The starting design is a nanobody that meets its target, a ChrR-like cupin domain-containing protein from Chromobacterium, with all three CDR loops.

Target: MDNTAPILTSSSDWHWSPTPYPGADFVWLRRNPDGGGSALLKLAKGAKLPLHQHPGTEQVFVTAGKLKVGEHVLNKGDHLFIDAHVPHTVEALQATVYLTLSETDGVELLEPGQTG

Starting nanobody: QVQLVESGGGVVQTGDSLMLSCTVSGHTDNIDAVGWFRQTPRKQREFVAAIKLRTGTTIYGNSVKGRFTVSRDNAKNMVYLRMNSLKPEDTAVYFCAVIAFLITDVEKPEFYIYWGQGTQVTVSS

Folding the sequences together gives this model.
Amino acid sequence: MDNTAPILTSSSDWHWSPTPYPGADFVWLRRNPDGGGSALLKLAKGAKLPLHQHPGTEQVFVTAGKLKVGEHVLNKGDHLFIDAHVPHTVEALQATVYLTLSETDGVELLEPGQTG
Amino acid sequence: QVQLVESGGGVVQTGDSLMLSCTVSGHTDNIDAVGWFRQTPRKQREFVAAIKLRTGTTIYGNSVKGRFTVSRDNAKNMVYLRMNSLKPEDTAVYFCAVIAFLITDVEKPEFYIYWGQGTQVTVSS
Repeated sequence: MDNTAPILTSSSDWHWSPTPYPGADFVWLRRNPDGGGSALLKLAKGAKLPLHQHPGTEQVFVTAGKLKVGEHVLNKGDHLFIDAHVPHTVEALQATVYLTLSETDGVELLEPGQTG
Repeated sequence: QVQLVESGGGVVQTGDSLMLSCTVSGHTDNIDAVGWFRQTPRKQREFVAAIKLRTGTTIYGNSVKGRFTVSRDNAKNMVYLRMNSLKPEDTAVYFCAVIAFLITDVEKPEFYIYWGQGTQVTVSS
């Protein structure tokens, strides 16, 4: 197989893994050699990710459901760009699946009230 | 969906070395890091060491830094903990565990989603 060929990840091959956060599961679609990548997150209604930030940029695209990211409510088809070091929370207002594109590896958890 | 099995525990003397192995099997594609923790009957689990599987970055607890080394063998899906200069206070049940999500704070056991059953290490005077 040629190393330059496109790499297909079929949805029938996904293996969802839990996160430490109740009701939130994920699957990597691609992990970039230098960090970051693309992943899907699947959140049950009411599932939350705590206040955090990333050392690089993050993009969020909702494929199903309804997601609150900080003060922004995203429906299916909505996209949100989050610059490096911008604090945010995540909450699923409905059962939700979203794609995340991360520029770098890493998540820094923040204490409540550390929003800028 | 991920199973972890520790091996290599036993009874050794102060000053000895011992190597623990953690075999990781199942759906391993999403694993970010493997950590080692230890526990005695009267204490909470103590962070020992961790390795980030993609970068090879290692992190050590203060009580073992300079004496213990964590490493990995990607081809065999194994992570190792080499313990040198063992002391009686190193006596504990040792667990390996995995973080599947990108958490930078690898020292907190609540971020680890799958745990092994543990292997006993006993260091005699």

Residues are numbered sequentially along each chain, not by an antibody scheme. All structures and binding effects here are computed rather than measured, and they may be mistaken.

CDR1 lies against target H15, S17 and W28, while CDR1's D32 and CDR2's R54 both approach target R31. CDR3 supplies most of the nonpolar contact, covering the target's P18–Y21 loop, the strand residues F26 and W28, and the loop around V107. This design is the first running best.

## Mutant 1: all three loops

N30W/R54M/A100V is predicted to be far weaker than the running best. The mutant has no reliable pose, so its contacts are unknown. Binder N30 had hydrogen-bonded to target S17 and the backbone of H15 and W28, R54 to the backbone of N32, and A100 had rested on F26. Crowding or lost polar contacts could be responsible, but the replacements cannot be judged separately.

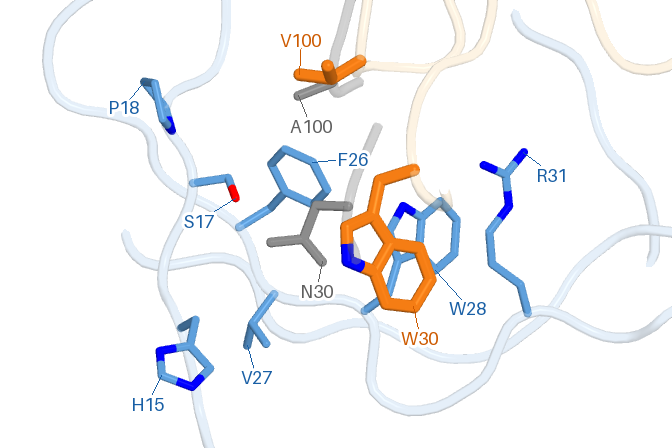
N30W and A100V near target S17, F26 and W28, with old side chains in gray, new ones in orange and target residues in blue. Each close-up shows one of several predicted models, with close polar atoms joined by dashes; the text follows the consensus of the predictions, so the two can differ.

## Mutant 2: position 102

The L102M change seems to do little to predicted binding. In CDR3, methionine keeps leucine's contact with target W28 and also reaches V107. One flexible, nonpolar side chain apparently serves about as well as the other, and the starting design stays.

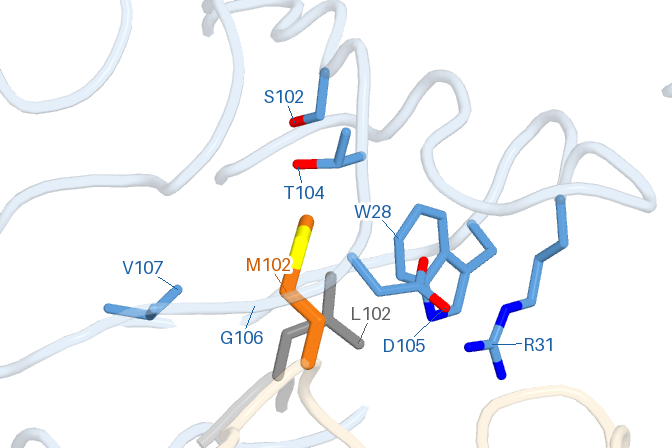
L102M beside target W28 and V107.

## Mutant 3: CDR2 and CDR3

With R54H/F101V/L102V, predicted binding comes out about equal to the running best. Histidine at 54 hydrogen-bonds to target R31 and removes the pairing of like charges, but gives up the bond to N32. Valine at 101 keeps target T19, P20 and F26 while losing L41, and valine at 102 touches W28 and D105. Gains and losses may cancel, and nothing is carried forward.

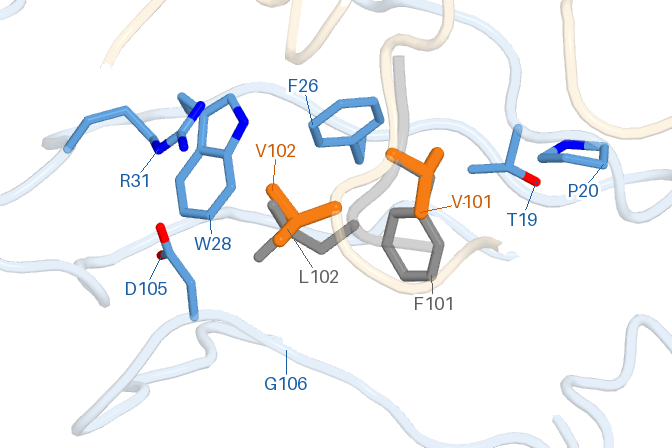
F101V and L102V with target P20, F26, W28 and D105.

## Mutant 4: CDR1 and late CDR3

Predicted binding after D32I/F111V/I113T is reduced, tentatively, and the complex cannot be placed with confidence. Isoleucine cannot form D32's salt bridge to target R31. Binder F111 had covered target P20 and L109, and I113 had lain along P18 to P20. Making one smaller and the other more polar may thin that cover, though no single replacement can be blamed.

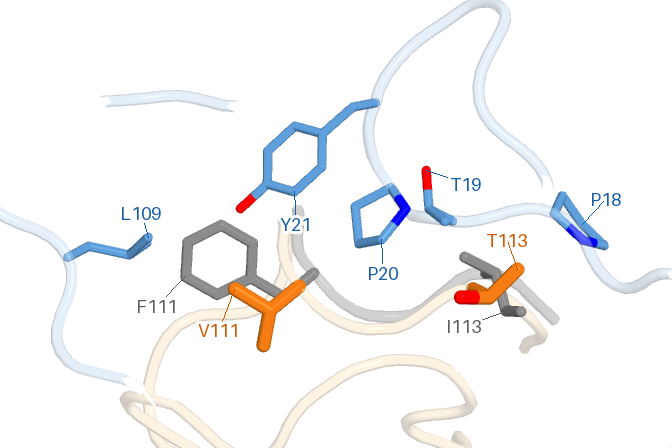
F111V and I113T near target P18, T19, P20 and L109.

## Mutant 5: positions 29, 30 and 104

D29N/N30G/T104S is modelled as roughly equivalent to the running best. Position 29 loses only a faint contact with target W28, and serine at 104 preserves the hydrogen bond to the backbone of V107. The surprise is glycine at 30, which sheds asparagine's hydrogen bonds and merely grazes W28. Those bonds look dispensable, at least in this combination. The starting design remains.

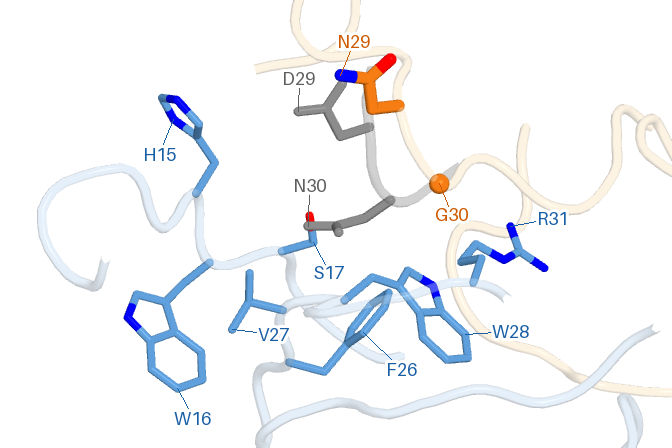
D29N and N30G near target H15, S17 and W28.

## Mutant 6: positions 54, 101 and 104

The R54D/F101R/T104M change seems to hurt predicted binding, and it leaves the pose uncertain. Binder F101 had sat among target P20, F26 and L41, an oily setting that should suit a charged arginine poorly. The charge at 54 also reverses, and position 104 loses the hydroxyl that could bond to target V107. Any of these may contribute.

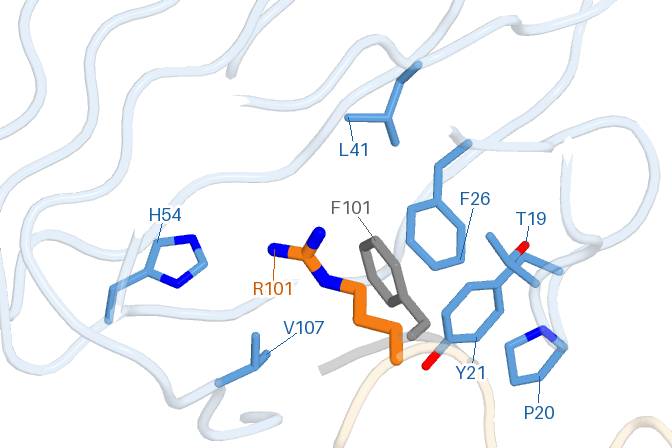
F101R among target P20, Y21, F26 and L41.

## Mutant 7: position 103

With I103L, predicted binding comes out stronger than for the running best. Isoleucine touched only target Y21. Leucine adds L49, H52 and V107, and its backbone hydrogen-bonds to Y21. Nearby, binder F101 gains target L49 and F111 gains Y21, although T104 loses its bond to V107.

The two side chains are isomers, so shape is the likely explanation: branching farther from the backbone may let CDR3 settle more snugly. This mutant becomes the running best.

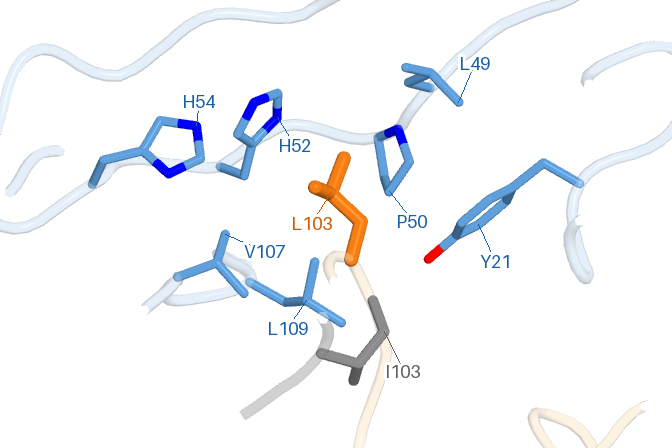
I103L with target Y21, L49, H52 and V107.

## Mutant 8: positions 31, 101 and 102

Predicted binding after I31F/F101W/L102N is improved, tentatively. Binder position 31, which had only brushed target R31, now makes a backbone hydrogen bond to it. Tryptophan at 101 keeps most of phenylalanine's nonpolar neighbors, trading target L41 for V107. Asparagine at 102 still touches W28, and both it and binder T104 now pair backbone to backbone with V107. Binder L103 lets go of Y21 and L49.

A broad aromatic anchor beside a hydrogen-bonded backbone is a plausible reason for the gain, but the credit belongs to the set. All three are carried forward.

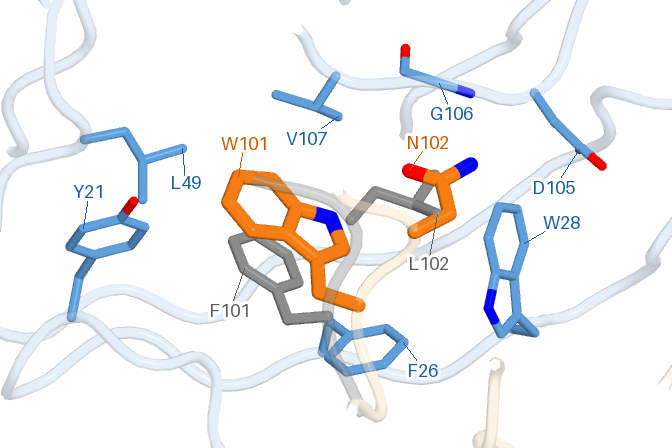
F101W and L102N with target Y21, F26, W28, L49 and V107.

## Mutant 9: position 114

Y114A is predicted to be weaker than the running best. The tyrosine at the end of CDR3 rests on target P18, whereas alanine makes no lasting contact. Aromatic rings stack well against proline, and this lone replacement suggests that the contact is worth having. Y114 stays.

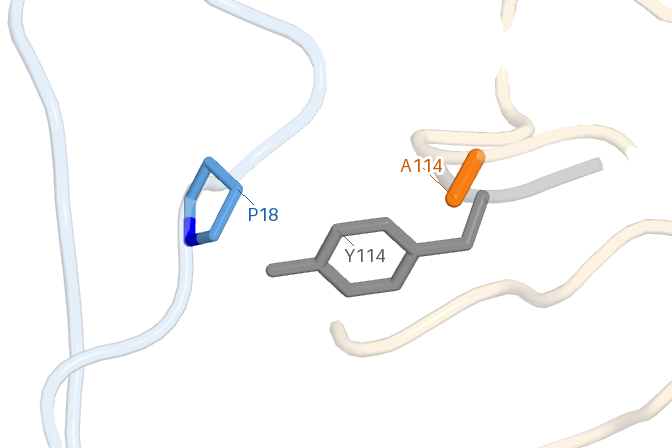
Y114A beside target P18.

## Mutant 10: positions 30, 54 and 103

The N30H/R54K/L103S change seems to hurt predicted binding badly, and no dependable pose emerges. Histidine puts a ring into N30's place against target S17, F26 and W28. Lysine keeps the charge at 54 but has fewer ways to hydrogen-bond near N32. Serine removes the nonpolar side chain that lay on V107 and L109. Each is a plausible cost, and their shares are unknown.

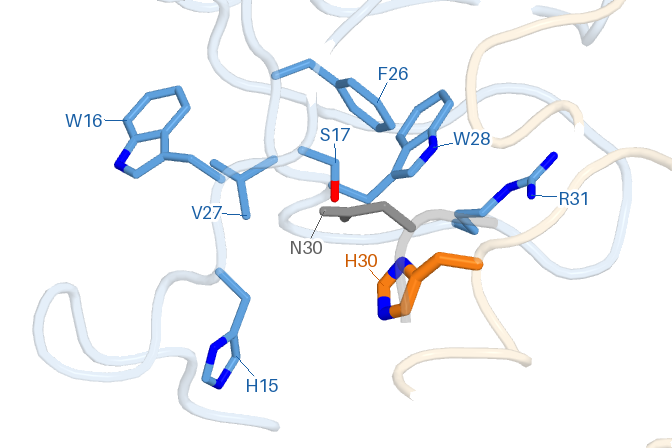
N30H near target H15, S17, F26 and W28.

## Mutant 11: position 111

With F111L, predicted binding comes out stronger than for the running best. Leucine touches the same target residues as phenylalanine, P20 and L109. The differences appear elsewhere, with binder L103 gaining target P20 and T104 gaining G106. A slimmer side chain may give the rest of CDR3 room to close in. F111L joins the running best.

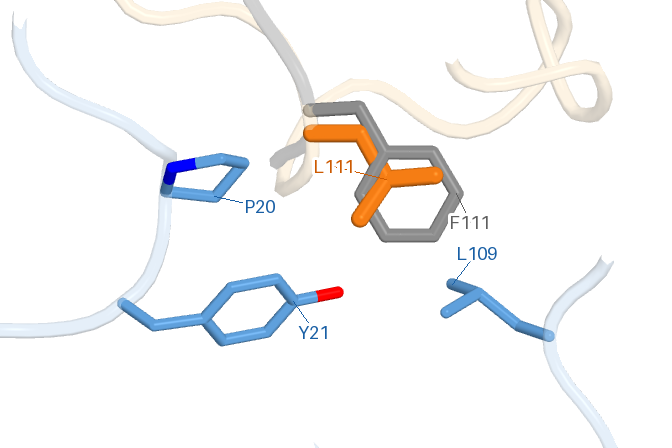
F111L with target P20, Y21 and L109.

## Mutant 12: position 30

Predicted binding after N30W is, tentatively, much reduced. Tryptophan lies against target W28 and R31 but loses asparagine's hydrogen bonds to H15, S17 and W28. Over in CDR3, binder L103 and I113 both come off target P20.

Since glycine was tolerated in mutant 5, bulk is a likelier cause than the missing bonds: the big ring may push the nanobody out of position. That would also fit mutants 1 and 10, which both put a ring here. N30 stays.

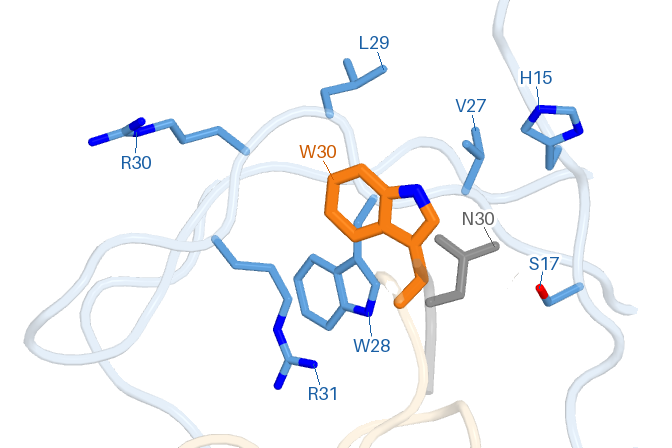
N30W near target H15, S17, W28 and R31.

## Mutant 13: positions 54, 110 and 111

R54K/E110K/L111F is modelled as weaker than the running best. By now, binder R54 has a salt bridge to target D105. Lysine keeps that and the bond to N32 but no longer rests against R31. Position 110 only skims target P20 with either charge. Restoring phenylalanine at 111 coincides with binder L103 losing P20, mirroring mutant 11, so the reversal may explain part of the drop.

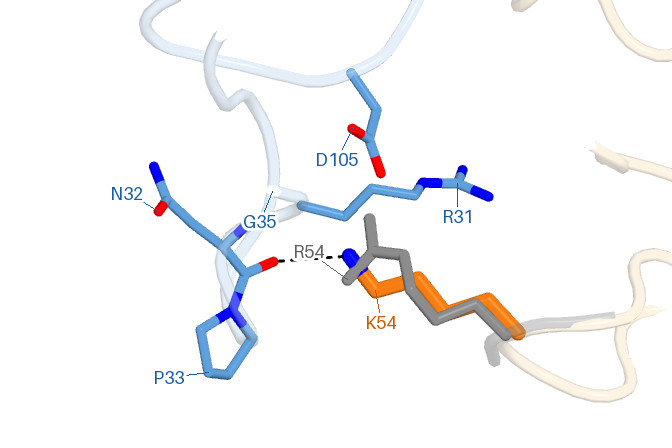
R54K with target R31, N32 and D105.

## Mutant 14: positions 32 and 113

The D32Y/I113V change seems to help predicted binding. Tyrosine gives up aspartate's salt bridge and hardly meets target R31. Valine covers target P18, T19 and P20 just as isoleucine did, while binder L111 loses P20. These contacts do not explain the gain, though they suggest the salt bridge is not essential. Both replacements enter the running best.

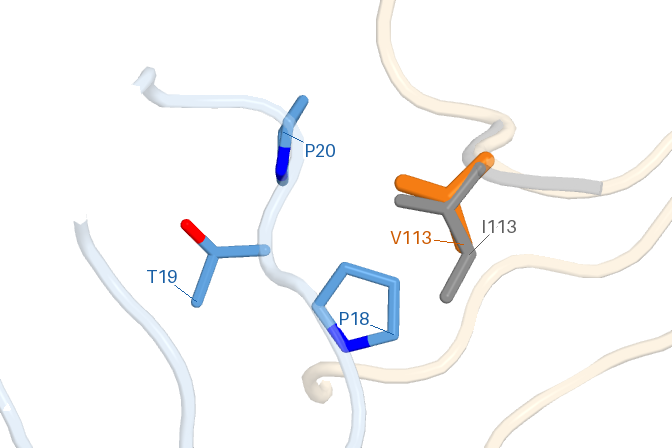
I113V along target P18, T19 and P20.

## Mutant 15: the middle of CDR3

With A100V/N102L/L103F, predicted binding comes out weaker than for the running best. Valine at 100 still touches target F26. Leucine at 102 adds contacts with target W28, S102 and D105, and phenylalanine at 103 trades L109 for Y21. However, binder W101 shifts toward target W28 and loses T19, Y21 and L49. The added bulk may unseat the tryptophan, costing more than the new contacts return.

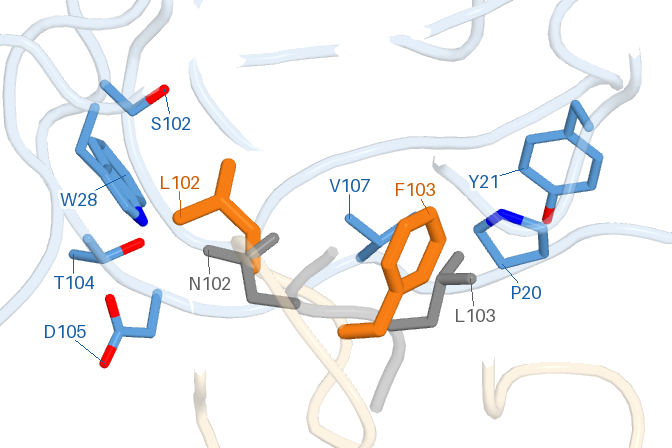
N102L and L103F with target P20, Y21, W28 and V107.

## Mutant 16: positions 102 and 104

Predicted binding after N102K/T104S is reduced, tentatively. Lysine reaches target W28 and hydrogen-bonds to target S102, while serine keeps the bonds to V107 but loses G106. Binder W101 again moves toward W28 and away from Y21 and L49, and binder H27 loses its hydrogen bond to target H15. The echo of mutant 15 hints that W101's placement matters more than extra contacts from position 102.

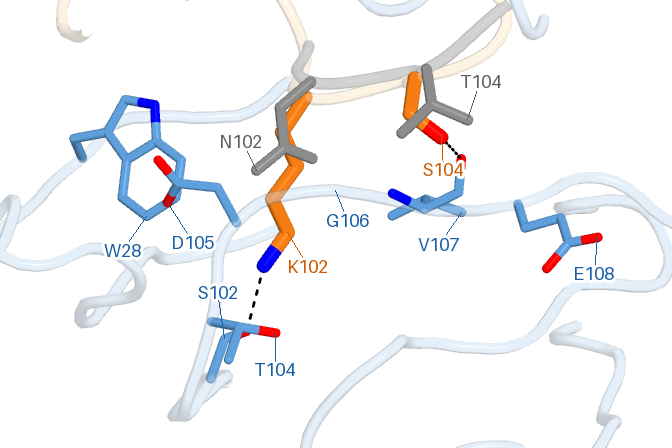
N102K and T104S with target W28, S102, G106 and V107.

## Mutant 17: positions 54 and 102

R54D/N102V is predicted to be far weaker than the running best. Arginine had hydrogen-bonded to the backbone of target N32 and P33 and formed a salt bridge with D105. Aspartate loses these and sets its own negative charge near D105. Valine at 102 keeps the backbone pairing with V107 and adds W28. The charge reversal is the likelier culprit, although it was never tried alone.

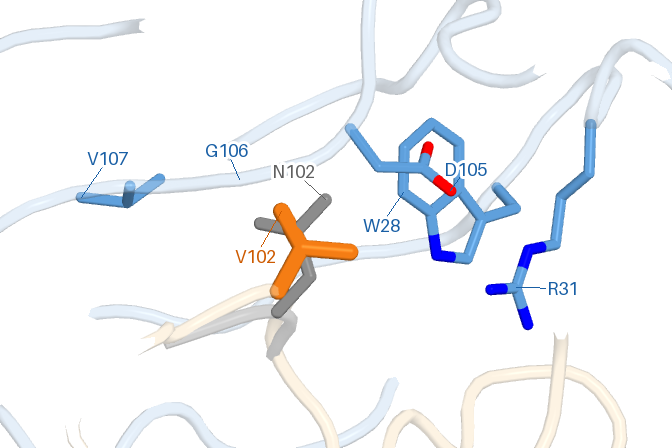
N102V with target W28, G106 and V107.

## What the predictions favor

The overall best is mutant 14, which carries I31F/D32Y/F101W/L102N/L103-forming I103L/F111L/I113V. It has a confidently modelled interface and is predicted to bind far more strongly than the start.

Final nanobody: QVQLVESGGGVVQTGDSLMLSCTVSGHTDNFYAVGWFRQTPRKQREFVAAIKLRTGTTIYGNSVKGRFTVSRDNAKNMVYLRMNSLKPEDTAVYFCAVIAWNLTDVEKPELYVYWGQGTQVTVSS

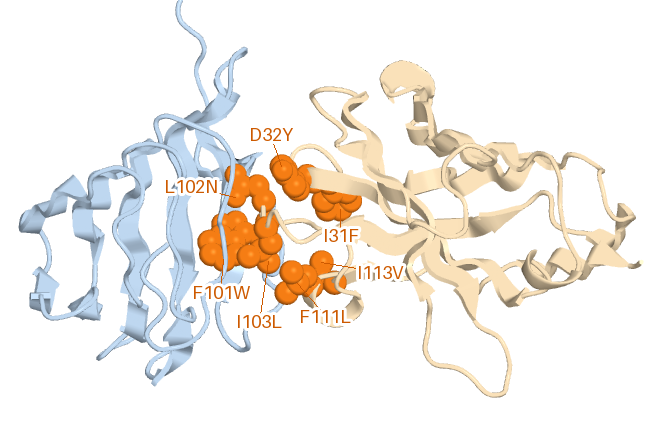
The whole final complex, with the target in pale blue, the binder in pale orange and side chains that differ from the start as orange spheres.

The predictions favor a CDR3 that fits closely over the target's nonpolar surface. The best design seats W101 among target Y21, F26, L41, L49 and V107, while N102 and T104 pair with the backbone of V107. Leucine is preferred to isoleucine at binder position 103 and to phenylalanine at 111, both near target L109. Target P18 to P20 suits a compact nonpolar residue at 113, with tyrosine at 114 resting on P18.

Outside CDR3, the predictions favor a small residue at binder position 30, beside target S17 and W28, and arginine at 54, within reach of the N32 backbone and D105. They argue against a bulky ring at 30 and against trimming Y114 to alanine. Less directly, they also argue against a negative charge at 54, a charge at 101, and neighbors that draw W101 away from target Y21 and L49.